Q: The target is a DUF3558 domain-containing protein from Aeromicrobium endophyticum, possibly just one domain of it: MLCGCGRQDDAGTTDAQHGGAVCHLVDRDLVSAVVGDGKLSTTGPGAVSAGARTAAVSHCSIRADDAREPVVQVRLGDTGGEADTWRTRLKGEADEAGVPLTYEDDDWYGYTRDYPSGMYNPGSSLDVVTDDHVIRVTIYTWSGSTHDQRVALAEKIARSAVDNQATFDQKG

The starting binder is a nanobody, numbered sequentially rather than by an antibody scheme: QVQLVESGGALVQPGGSLRLSCAASGFFFWMYNTRWYRQAPGKEREWVAGMDSYTGSPSYEDSVKGRFTISRDDARNTVYLQMNSLKPEDTAVYYCNVYIDGRYWGQGTQVTVSS

Co-folded model of the target and the binder:
Amino acid sequence: MLCGCGRQDDAGTTDAQHGGAVCHLVDRDLVSAVVGDGKLSTTGPGAVSAGARTAAVSHCSIRADDAREPVVQVRLGDTGGEADTWRTRLKGEADEAGVPLTYEDDDWYGYTRDYPSGMYNPGSSLDVVTDDHVIRVTIYTWSGSTHDQRVALAEKIARSAVDNQATFDQKG
Amino acid sequence: QVQLVESGGALVQPGGSLRLSCAASGFFFWMYNTRWYRQAPGKEREWVAGMDSYTGSPSYEDSVKGRFTISRDDARNTVYLQMNSLKPEDTAVYYCNVYIDGRYWGQGTQVTVSS
């Protein structure tokens, strides 16, 4: 059964202003790297305007056609001016999980991690904090994919999502 | 400032259903394992259900398995506890909880199951 929840604004719009970004967050070409150029379905609100951020988070879960399992999920939260607090928290989570920080530069602070099956297929996630955002991108295993391929894609999606969120905010 | 706010508690008859909500601010549920606890009068607070932040996998105390369902809406930054087939022994104040740099609790919401 397809879940209809979270399809609110995307199902009704075909606005050209969204530049080929799925959910106003993920460049279509990046998703096509996983599933080709076929139909997609999405759940989640997609990009959420800055004015709504107290009650909502930008989120998109992307599936090939009517597949039950997603291929990509993006979660983009706002640091609220508290980036140092979020970096400290993320370091704590990495330490508890026993994974090293992969990113410790001026731009990104965070790590990547593989995890086993849960509700969906196994995958790789990228968790990073920037000055303005707390980001998780999950790339679920697709046939023939390696850890490095999933991480490389997650990096591109995370950067694209930040850019797409900014574009979305400018139009509001 | 980490805050948790539970809601949805009510008086219901045995066999009834309720859905509790826990809304968060100051952190995101998708980063931290979330737990529901309850405290009946005169008893210690006891764990009821939890959810793994990465996989979304739920876990339950034996007495509520099959009756209670934990779920998470990452877009709304809210965790739910759906409680079905309620029994008088489910009467308690229900709390949501997260551990970050210490334990954080909400104020709780009262569930009363009585004829």

Where do they meet?

A: All structures and binding outcomes here come from computation, not measurement. The target offers a hydrophobic patch around V57, G77, W86 and V134, bordered by R75, R89, R113 and R136. The binder's CDR1 covers the patch with F28, W30 and M31, while its Y32 lies against target R89 and E93. In CDR2, Y54 meets target R113, Y115 and R136. CDR3's I100 rests on target R89, and framework D74 forms a salt bridge with target R75.

Q: With that design as the reference, what does F28P do?

A: Predicted binding is far weaker. Binder F28 sits against target V57, G77, W86 and V134, and the variant has no reliable placement. Proline removes the aromatic ring and constrains the backbone, either of which could be responsible.

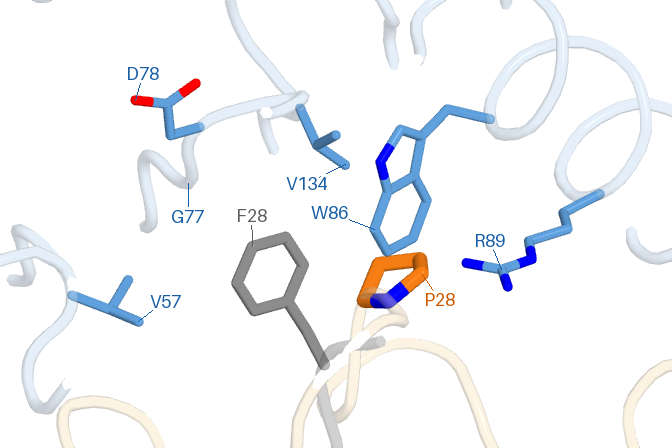
F28P is overlaid on the earlier design's pose, with the old side chain gray, the new one orange and target residues, including V57, W86 and V134, blue. These views use one predicted model apiece and draw its polar contacts as dashes; some don't hold up in repeat predictions, and the text doesn't count them.

Q: What about M31Y with T55D?

A: The pair is predicted to be harmful. In the reference, M31 touches target W86 and V134, and T55 shares a backbone hydrogen bond with target M119. The variant's pose is uncertain, so its contacts cannot explain the loss.

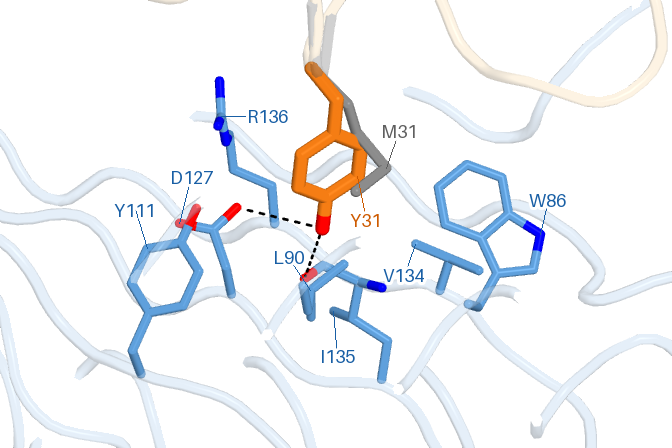
M31Y is shown with target W86, L90 and V134.

Q: And Y32F with Y54L?

A: Predicted binding is stronger, and this variant becomes the reference. F32 keeps target R89 and E93 and adds W86. L54 stays against target R113 and Y115 but gives up R136 and a hydrogen bond to D127, while binder T55 gains contact with target Y115. Nonpolar side chains may suit both spots, though neither change can be credited alone.

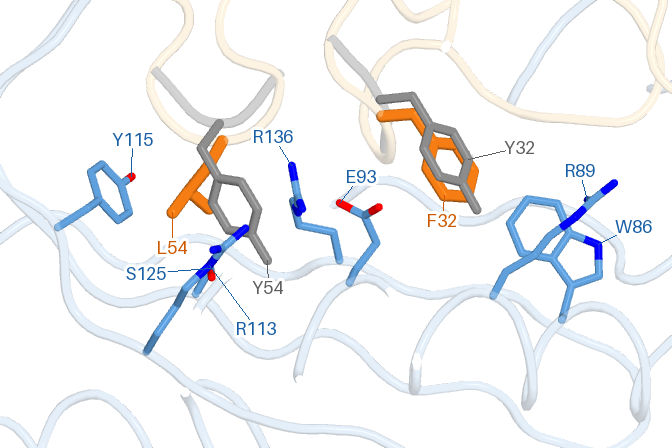
Y32F and Y54L appear with target W86, R89, E93, R113 and Y115.

Q: How do M31A and T55H fare?

A: They are predicted to destabilize the complex greatly. The reference now has M31 against target L90 and T55 against target Y115 and M119. No dependable pose emerges for the variant; alanine may leave a gap, or histidine may fit poorly.

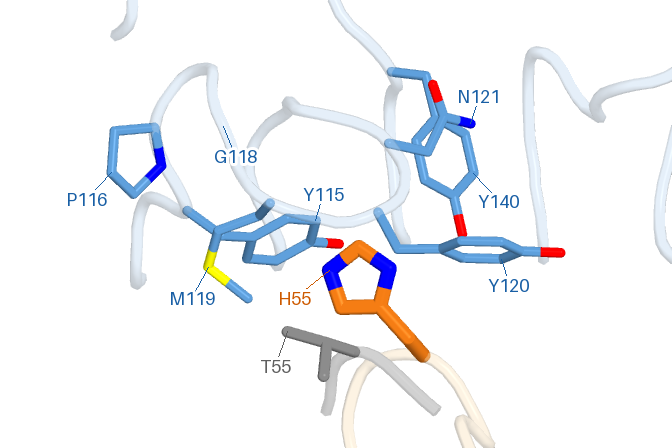
T55H is shown with target Y115, P116 and M119.

Q: What if those positions take M31I and T55S?

A: Predicted binding is weaker. I31 keeps target L90 and adds W86 and V134, while S55 retains the backbone bond to target M119 but loses Y115. Threonine's missing methyl group or isoleucine's branched shape might outweigh the added contacts.

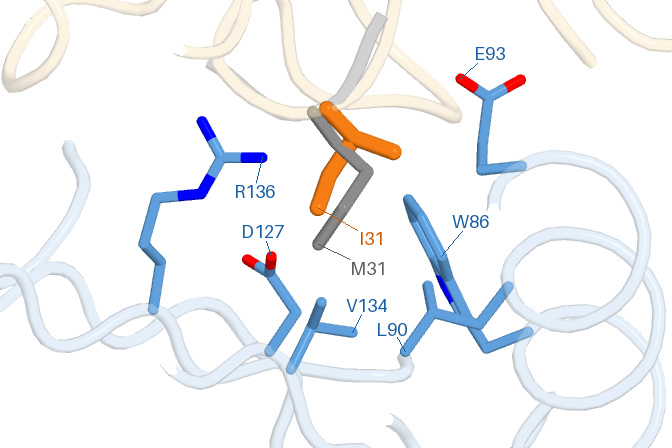
M31I appears with target W86, L90 and V134.

Q: What happens with S53N and T55P?

A: These changes are predicted to be very harmful. Binder S53 and T55 make backbone hydrogen bonds with target R136 and M119, respectively, and the variant cannot be placed with confidence. Proline lacks a backbone NH and could distort CDR2, although asparagine may also interfere.

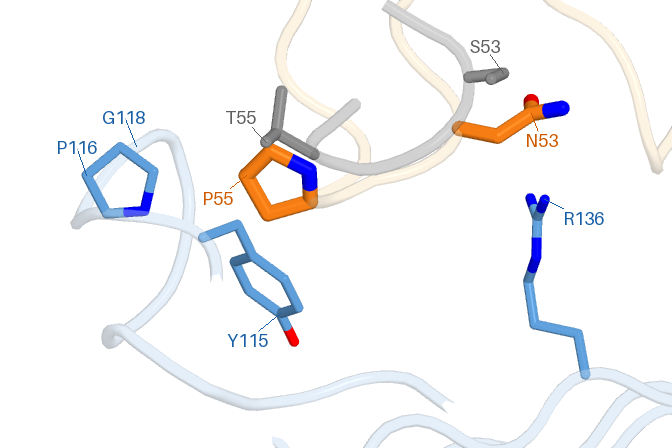
S53N and T55P are drawn with target Y115, P116 and R136.

Q: And F28S with Y99T?

A: Predicted binding is much weaker, with no clear pose. Binder Y99 has no consistent target contact, whereas F28 covers the hydrophobic patch. Losing that ring is the likelier cause, consistent with F28P, but Y99 could matter indirectly.

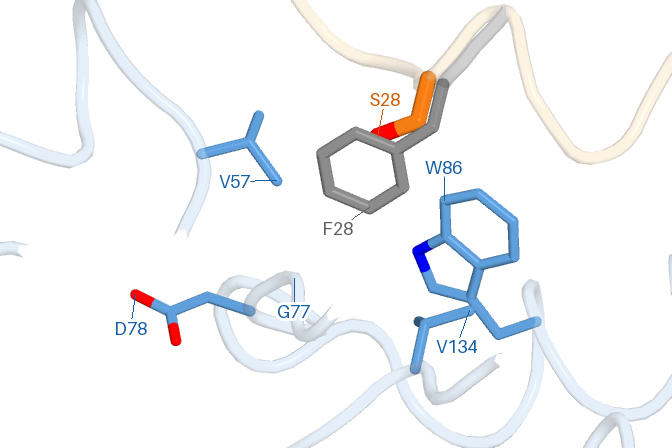
F28S is overlaid on the earlier design's pose beside target V57, W86 and V134.

Q: What do W30N and G56D do?

A: Together they are predicted to destabilize the complex severely. Binder W30 lies across target R75, V134 and R136, with a backbone hydrogen bond to R136, while binder G56 only grazes target M119. The variant's position is unresolved, but asparagine probably cannot replace tryptophan's broad surface.

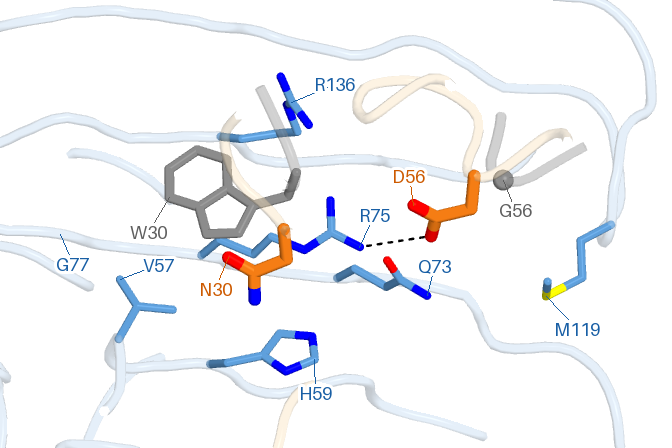
W30N and G56D appear with target R75, M119 and R136.

Q: What about G56E by itself?

A: It is predicted to be helpful, and it joins Y32F and Y54L in the reference. Where glycine hardly reaches the target, glutamate rests against target M119 and forms a salt bridge with target R75. Complementing the site's positive rim plausibly explains the gain.

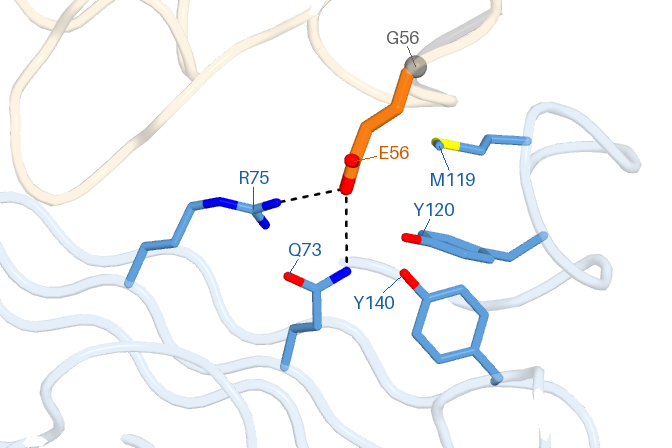
G56E is shown with target R75 and M119.

Q: How does L54R compare?

A: Predicted binding is weaker, so leucine stays. Arginine keeps leucine's contacts with target R113 and Y115, adding salt bridges to target E93 and D127 and a hydrogen bond to target Y111. However, it also brings positive charge close to target R113 and R136. That repulsion, plus the cost of stripping water from a charged group, may exceed what the new bonds return.

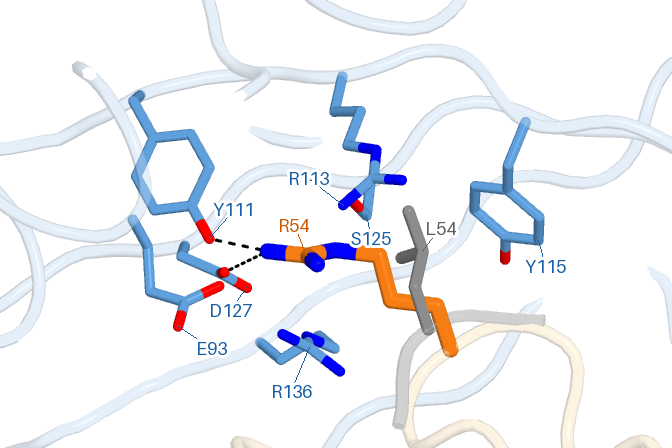
L54R appears with target E93, Y111, R113, D127 and R136.

Q: And F28P combined with S53G?

A: The combination is predicted to be very harmful, and no trustworthy pose results. Binder S53 has its backbone bond to target R136 in the reference, but removing F28 from the patch may be explanation enough, given the outcome of F28P alone.

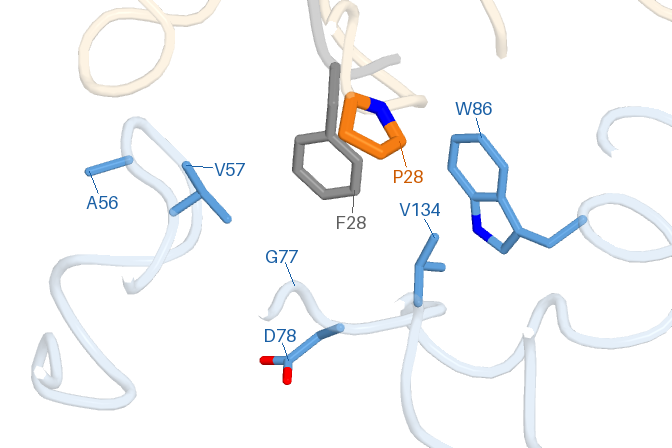
F28P is drawn with target V57, G77, W86 and V134.

Q: What about F27Y and F28Y?

A: Predicted binding is far weaker. Binder F27 only brushes target W86 and R89, while binder F28 occupies the patch. Each change merely adds a hydroxyl, and without a credible pose the contacts do not explain the loss.

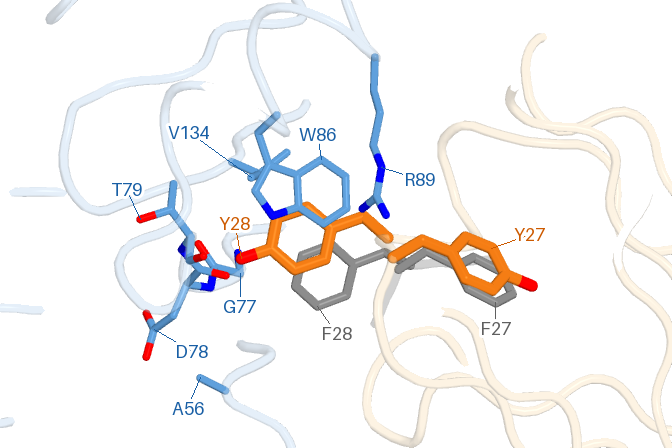
F27Y and F28Y are overlaid on the earlier design's pose near target D78, W86 and R89.

Q: How does W30N do alongside S53Q?

A: This variant is predicted to destabilize the complex greatly, and its placement is uncertain. Both original residues have backbone bonds to target R136, and W30 also covers target R75, V134 and I135. Both variants containing W30N fare badly, which implicates the lost tryptophan without isolating it.

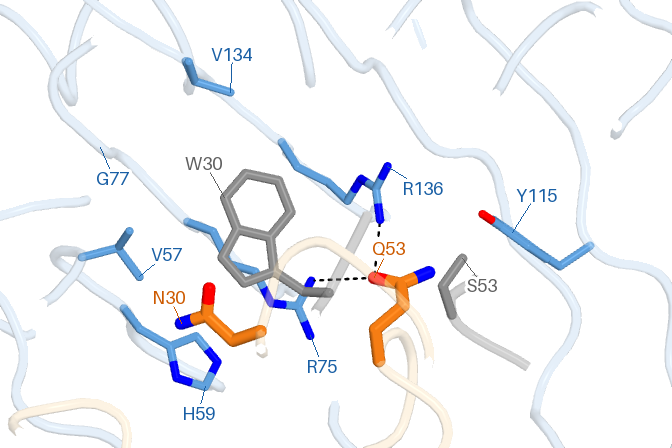
W30N and S53Q appear with target R75, V134 and R136.

Q: What does F28Y do with L54F?

A: The pair is predicted to stabilize the complex, and both changes enter the reference. Y28 preserves the ring's contacts and adds a hydrogen bond to the backbone of target D78. F54 keeps target R113 and Y115 and adds D114. Binder W30 trades target I135 for V57 and G77. These gains apparently outweigh binder T55 and E56 losing their contacts with target M119, and binder R72 nearing the like charge of target R136.

Since tyrosine is accepted at 28 here, F27Y becomes the likelier culprit in the F27Y and F28Y pair, although position 54 also differs.

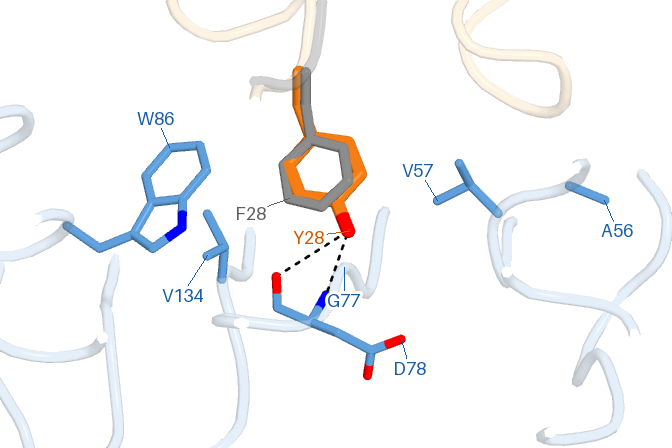
F28Y is shown with target V57, D78, W86 and V134.

Q: And M31I with I100N?

A: Predicted binding is much weaker. I31 keeps target W86 and L90 and adds V134, but N100 loses isoleucine's contact with target R89 and scarcely reaches target E93. Losing a nonpolar partner for the arginine's long side chain may be costly, though M31I, present in another unfavorable variant, may share the blame.

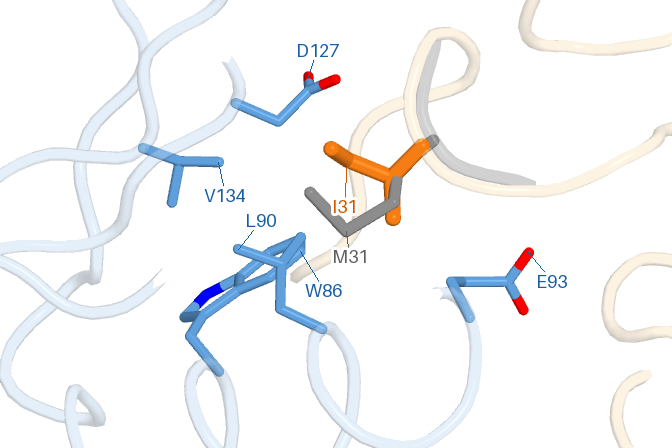
M31I is drawn with target W86, L90 and V134.

Q: What happens with Y28F and F54Y?

A: They are predicted to be harmful, so the reference stands. F28 stays on the patch but loses the bond to target D78, and Y54 exchanges target D114 for R136. Binder T55 regains target Y115 and M119, binder W30 trades target V57 and G77 back for I135, and binder A75 loses target H59. A hydroxyl seems more useful at 28 than at 54, but the two effects cannot be separated.

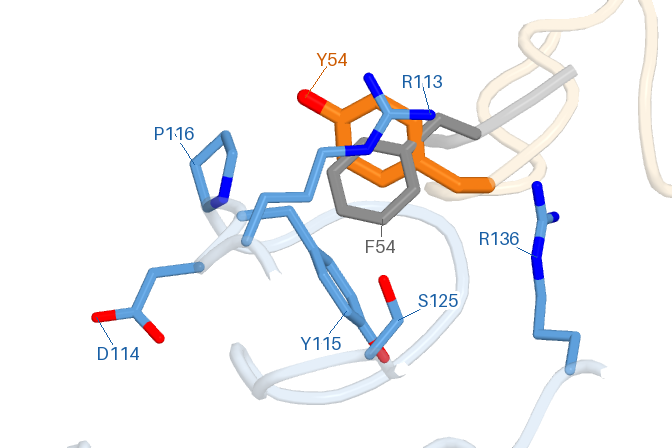
F54Y appears with target R113, D114, Y115 and R136.

Q: Which design is best overall?

A: The one carrying F28Y, Y32F, Y54F and G56E relative to the start. Its predicted binding is far stronger, and its interface is modelled with confidence: QVQLVESGGALVQPGGSLRLSCAASGFYFWMFNTRWYRQAPGKEREWVAGMDSFTESPSYEDSVKGRFTISRDDARNTVYLQMNSLKPEDTAVYYCNVYIDGRYWGQGTQVTVSS

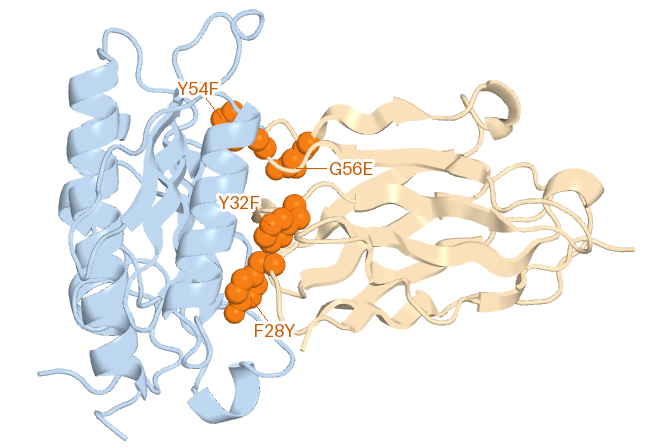
The whole final complex is shown with the target pale blue, the binder pale orange and side chains that differ from the start as orange spheres.

Q: What does this target want from a binder?

A: The predictions favor an aromatic CDR1 over the hydrophobic patch. That means a ring at 28, apparently best as tyrosine reaching the target's D78 backbone, tryptophan at 30 and phenylalanine at 32, with methionine retained at 31. Around the rim, they favor a nonpolar side chain such as phenylalanine at 54 against target R113 and Y115, threonine kept at 55, and isoleucine kept at 100 against target R89. Glutamate at 56, joining binder D74 at target R75, is the only gain traced to a single change.

They disfavor proline at 28 and arginine at 54, among the target's own arginines. With less certainty, because the changes come in pairs, they also argue against small polar residues at 28, 30 or 100, tyrosine at 27, and replacing binder M31, S53 or T55.